# Tuning a helical minibinder against a Kaistia LprI family protein

The target was a lysozyme inhibitor LprI family protein from Kaistia, and the sequence used may represent one domain of it. The site was mostly helical, combining a hydrophobic N-terminal stretch, a middle segment rich in polar residues, and a largely nonpolar patch nearer the C terminus.

Target sequence: MLIWKSSAAAAILLALVTAAPASAQPAADAAATDPIDAELSRCLDSKDGESTAGMLVCLDAAYAAWDKELNTTYQALFKSLDSKSRGLLKRSQRQWVAFRDAERKFWQAPWTAGRGTLINVTLDQANVDLVKSRVLALRSYSNP

The binder was a 70-residue miniprotein that met this site with two helices.

Starting binder sequence: MNEMIIMQLKFLLRKAEVILRRMNKIEERMAEGDGEDEEEIEEEIKELMRKIEEFEEDYKALAKEIKRQQ

Backbone model:
């Protein structure tokens, strides 16, 4: 019997897998509904995504992809609107950008120090979700 | 349950799945006993031990975080 199977880590691993609620378990083969989500899943499932550092790299790439998608989605919506609605959208987007920047700054504040490394991964996921949710909202305005 | 705790648990479970998968692969290689078994297996075990150490630190930090929120 290999020594790591009898370690505290092995017992913890078994308990977590057997006791975790379905909502906390990773999706086995769930295809993301968006290609950007699919690429994030591929990255996290790759060898590069096995460490905390690698998870952060995967999430940073997903953020960049969603940010690029946000710009494309915003411009398409903007062009489809009348001039009054364009003005209101522009103001709305400017406030959203300010909010995003404030949130990212808050996540780098001292309250995050000394709480382990998974909080950083979680906040990086929150950063991805923030941009993704804005893309989805803007898309919905084009298809009411 | 707290959304931050749930997300940390999701990433911890992902690491647990990776560790278990690699443990099983190493055991299969050792049972076969052929190929470039010695050097490759030793390197795989070393890498796995580092992942287990990281997992233990992550687990301890998450447990502390859960206690802090109570």

All structures and outcomes described here were predicted by computation, and none was checked by experiment. Each round applied substitutions to the running best and was judged against it.

## Round 1: E54S and E65Y

With E54S and E65Y in helix 2, predicted binding was weaker, so the starting design stayed. Binder Glu54 had hydrogen-bonded to the backbone and side chain of target Thr52, which the shorter serine hardly reached. Tyr65 still met target Arg115, but through a hydrogen bond and packing instead of a salt bridge. The binder also shifted, and either substitution could have been responsible.

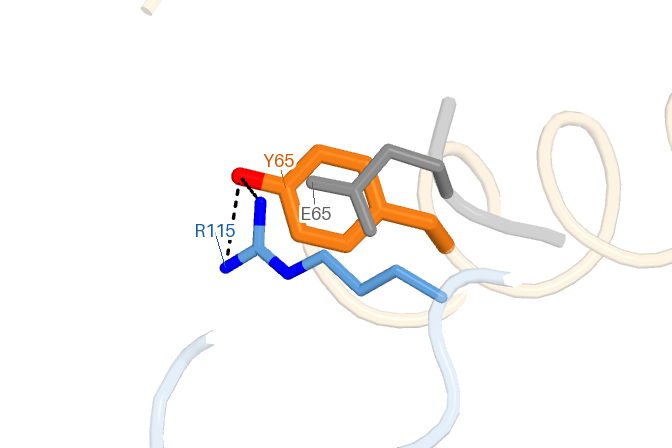
E65Y beside target Arg115, with the old side chain in gray, the new one in orange and the target in blue. Each close-up shows one of several predicted models, with close polar atoms joined by dashes; the description keeps to bonds found in a majority of the models.

## Round 2: F11V and M30A

F11V and M30A, both in helix 1, made a poorer predicted binder and were dropped. Binder Phe11 had rested against target Met55, Val121 and Gln125; valine exchanged the Gln125 contact for Leu118. Ala30 lost methionine's contact with target Leu2. Both substitutions removed hydrophobic bulk, a plausible cost, but their effects were not separated.

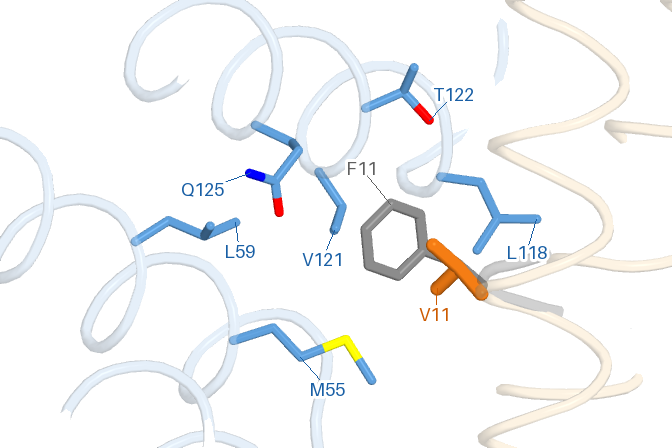
F11V among target Met55, Leu118, Val121 and Gln125.

## Round 3: L20M and I45L

Predicted binding was about the same after L20M in helix 1 and I45L in helix 2, and neither was kept. Binder Leu20 had leaned on target Leu13, whereas methionine only grazed Ala10. Position 45 switched from target Trp4 to Leu2. These conservative swaps apparently rearranged nonpolar contacts with little net effect.

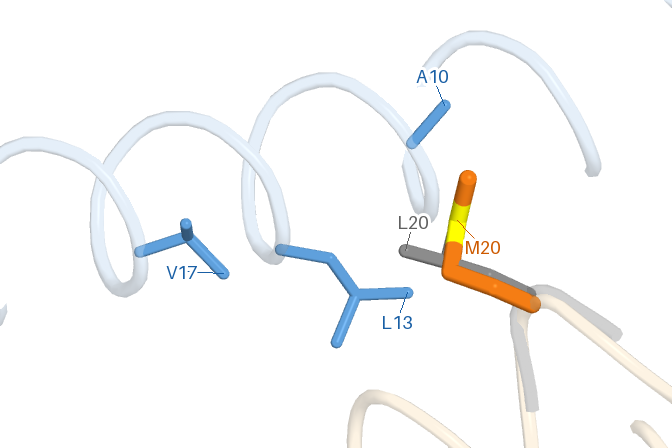
L20M near target Ala10, Leu13 and Val17.

## Round 4: M4L, K25E and K51L

The modelled interface improved with M4L and K25E in helix 1 and K51L in helix 2, and this design became the running best. Binder Leu4 retained target Ile119 and Leu123 while trading Thr122 for Trp111, a suitably hydrophobic neighbour. Leu51 replaced a salt bridge to target Glu50 with packing against Glu50 and Ser51. Position 25 had no persistent partner before or after. The binder shifted too, and no single substitution could be credited.

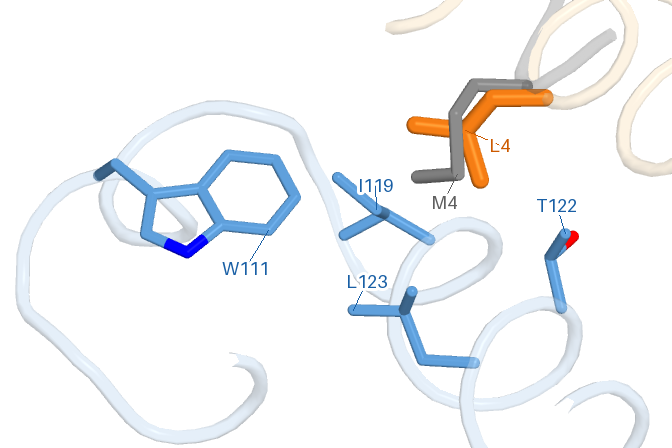
M4L with target Trp111, Ile119, Thr122 and Leu123.

## Round 5: K15S and M49L

K15S in helix 1 and M49L in helix 2 produced a far poorer predicted binder, which was discarded. Binder Lys15 had hydrogen-bonded to target Thr52 and lain against Met55, while binder Met49 had touched target Trp4. The variant could not be placed reliably, so its contacts were unknown. Losing lysine's long reach was a plausible cause, though M49L may have contributed.

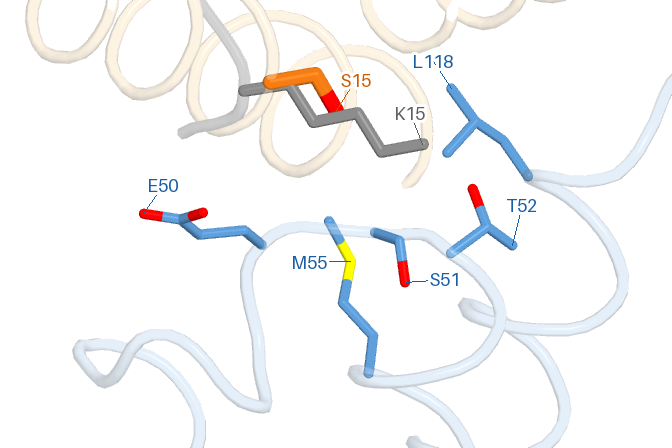
K15S with target Glu50, Ser51, Thr52 and Met55.

## Round 6: M30Y and R68Y

After M30Y in helix 1 and R68Y in helix 2, the modelled interface deteriorated, and both were set aside. Neither tyrosine held a lasting target contact. The binder lost the contact between its Met30 and target Met1, and its Met49 left target Trp4. Removing binder Arg68 from beside the similarly charged target Arg115 evidently did not compensate.

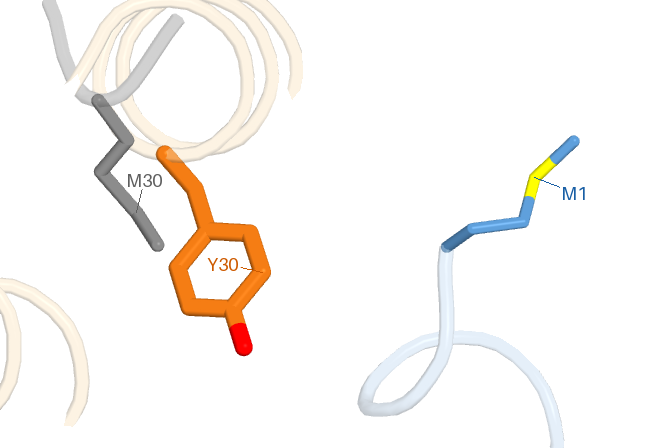
M30Y and target Met1.

## Round 7: Q8I

Q8I in helix 1 left predicted binding essentially unchanged and was not adopted. Binder Gln8 had touched target Leu118, Ile119 and Thr122, and isoleucine retained Leu118 and Ile119. As the binder shifted, it gained contacts with target Leu13 but lost some with Trp4 and Trp111. Extra hydrophobicity here seemed to offer no net benefit.

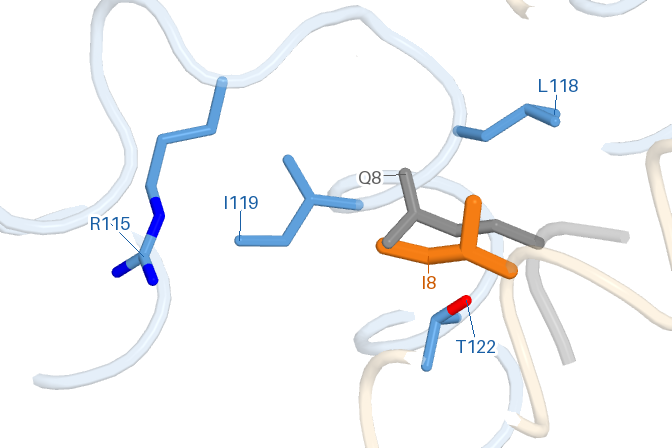
Q8I near target Arg115, Leu118, Ile119 and Thr122.

## Round 8: E27D

The modelled interface held steady with E27D in helix 1, so the running best stood. Binder Asp27 formed the same salt bridge to target Lys5 as glutamate had, suggesting that this pairing tolerated a shorter acidic side chain.

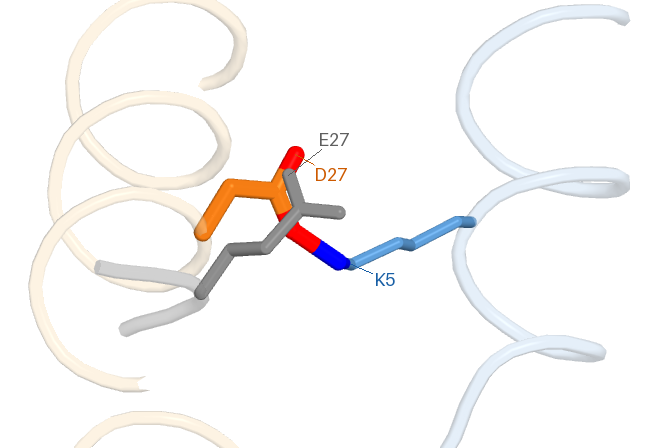
E27D beside target Lys5.

## Round 9: R68Q

R68Q, near the end of helix 2, gave a comparable predicted binder and was not retained. Binder Arg68 had sat close to target Arg115, while glutamine made no consistent contact. Relieving like-charge repulsion can help, but here the repulsion was probably mild.

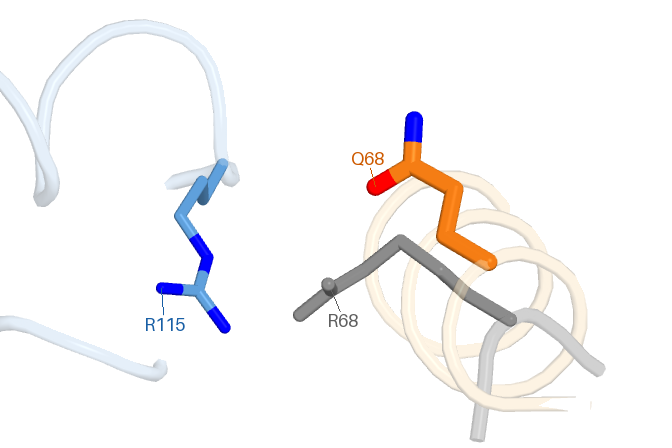
R68Q and target Arg115.

## Round 10: K10H, R22K and E65Y

Combining K10H and R22K in helix 1 with E65Y in helix 2 made predicted binding much weaker, and all were dropped. Binder position 10 had no regular partner either way. Lys22, like arginine, paired with target Glu50 while sitting near Lys47. Tyr65 again gave up the salt bridge to target Arg115, and the binder shifted, taking its Leu48 and Met49 off target Trp4. E65Y had now appeared in two setbacks, making it a suspect, but it had not been tested alone.

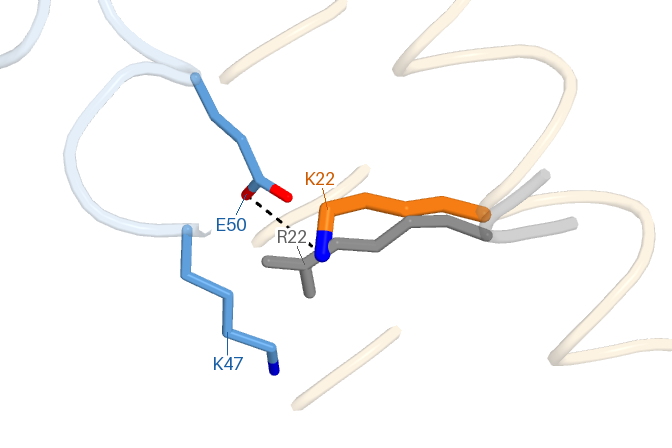
R22K with target Lys47 and Glu50.

## Round 11: M30K and E65A

M30K in helix 1 and E65A in helix 2 yielded a poorer predicted binder, leaving the running best in place. Binder Lys30 lost methionine's contact with target Met1, and Ala65 lost both the packing and the salt bridge with target Arg115. The binder also moved. This fitted a preference for methionine at 30, an acid at 65, or both.

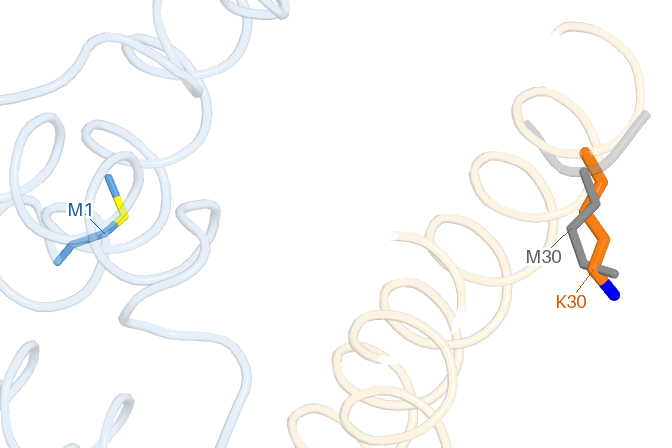
M30K and target Met1.

## Round 12: E54K

With E54K alone in helix 2, the modelled interface deteriorated sharply, and glutamate stayed. Binder Glu54 had nestled against target Ser51 and Thr52, hydrogen-bonding to the Thr52 backbone. Lysine bonded to target Thr117 instead, and binder Leu51 came away from target Glu50 and Ser51. A carboxylate can accept a hydrogen bond from a backbone NH, which a charged lysine side chain cannot. Together with the serine in round 1, this suggested that the position needed an acceptor with enough reach.

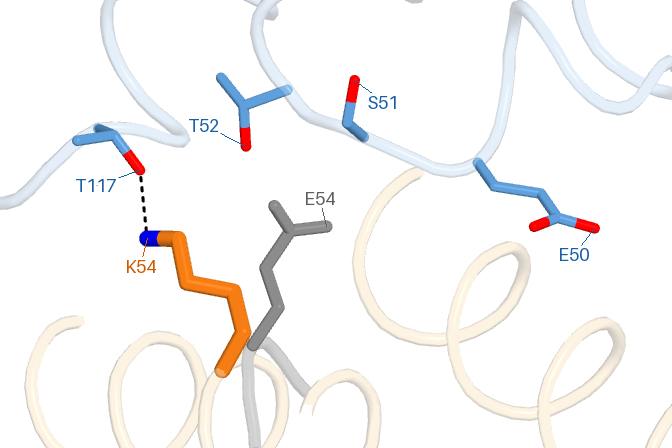
E54K among target Glu50, Ser51, Thr52 and Thr117.

## Round 13: Q8E

Q8E in helix 1 made predicted binding stronger and was carried forward. Binder Glu8 kept glutamine's contacts with target Ile119 and Thr122, let go of Leu118, and added a salt bridge to Arg115. Elsewhere, binder Asp58 lost its hydrogen bond to target Thr117, and binder Arg68 no longer lay near target Arg115. Since glutamate resembles glutamine in shape and isoleucine had brought no gain, the new charge pair was the likeliest explanation.

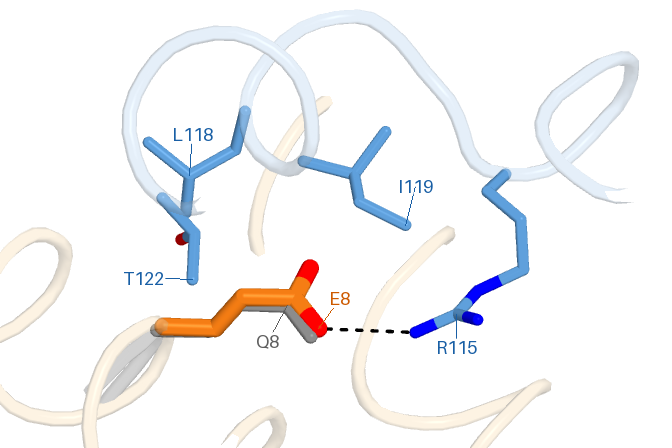
Q8E near target Arg115, Leu118, Ile119 and Thr122.

## Round 14: M7Q

M7Q in helix 1 made little difference to predicted binding, so methionine remained. Binder Met7 had touched target Thr122 and Gln125, while glutamine reached only Thr122. That Gln125 contact therefore appeared dispensable.

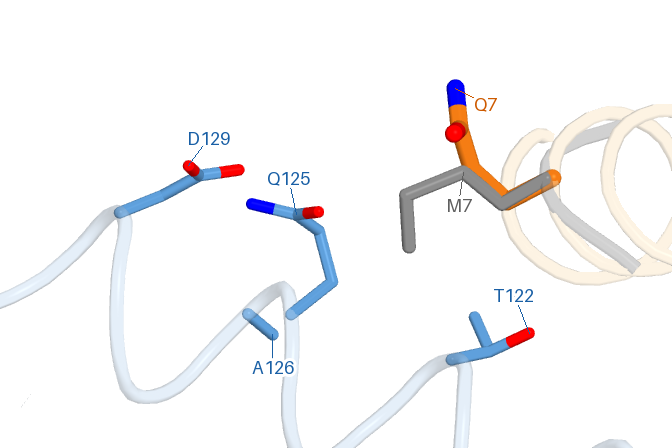
M7Q with target Thr122, Gln125, Ala126 and Asp129.

## Round 15: V18A and A61N

V18A in helix 1 and A61N in helix 2 gave a better predicted binder, which became the running best. Binder Ala18 preserved valine's contact with target Glu50. Ala61 had only brushed target Arg115 and Gly116, whereas the longer, polar asparagine settled against that loop. Binder Glu25, introduced in round 4, also gained a salt bridge to target Lys47. A closer fit at either location could have explained the gain.

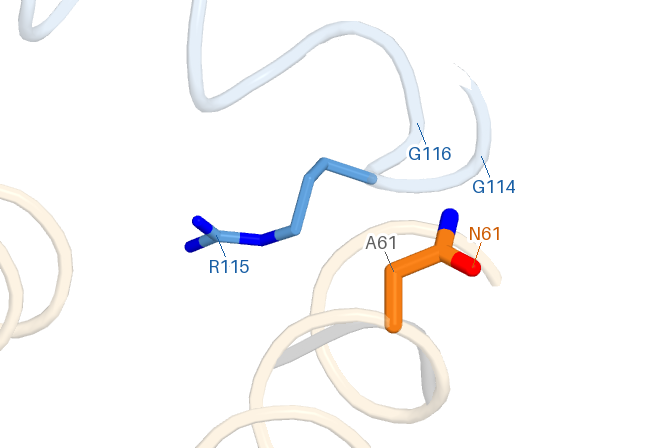
A61N beside target Gly114, Arg115 and Gly116.

## Round 16: L51F and K64A

With L51F and K64A in helix 2, the modelled interface improved, and both were kept. Binder Leu51 had by then touched only target Ser51, while the broader phenylalanine covered Glu50 as well. Ala64 gave up lysine's glancing contact with target Gly114. Binder Arg14 gained hydrogen bonds to target Ser41, although binder Arg21 lost a salt bridge to target Glu50. Wider coverage by the ring may have helped, but neither substitution was isolated.

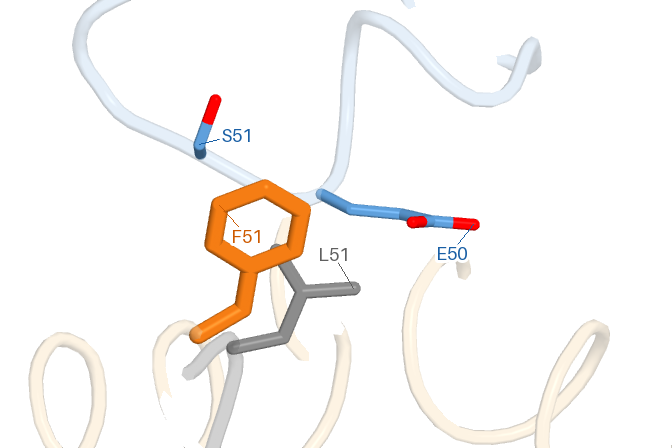
L51F beside target Glu50 and Ser51.

## The overall best design and what the target favored

The round 16 design was the overall best and a far better predicted binder than the start, with a confidently modelled interface. It carried M4L, Q8E, V18A, K25E, K51F (by way of leucine), A61N and K64A.

Final binder sequence: MNELIIMELKFLLRKAEAILRRMNEIEERMAEGDGEDEEEIEEEIKELMRFIEEFEEDYKNLAAEIKRQQ

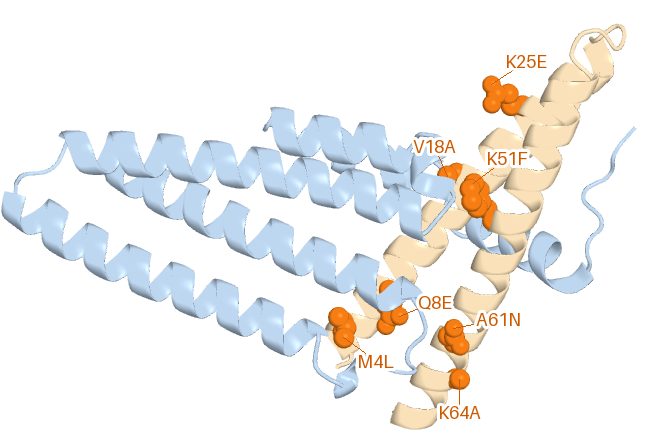
The final complex, with the target in pale blue, the binder in pale orange and side chains that differ from the start as orange spheres.

The predictions most clearly favored glutamate at binder positions 54 and 8, the former hydrogen-bonding to target Thr52 and the latter pairing with target Arg115. Evidence from combined substitutions was less direct, but supported a long hydrogen-bond donor at 15 for target Thr52, an acid at 65 for target Arg115, and a large aromatic at 11 against target Met55 and Val121.

Around these, the favored design placed Leu4 against target Trp111, Phe51 and a small Ala18 against target Glu50, and Asn61 against target Gly116. Binder Arg14 and Arg22 paired with target Asp45 and Glu50, respectively, while nonpolar side chains from both helices covered target Trp4, Ile12 and Leu13.

The predictions argued most firmly against lysine at 54. More tentatively, they disfavored shortening 11, 15 or 54, removing the charge at 65, or replacing binder Met30. Adding hydrophobicity at 8 or simply neutralizing 68 brought no predicted gain.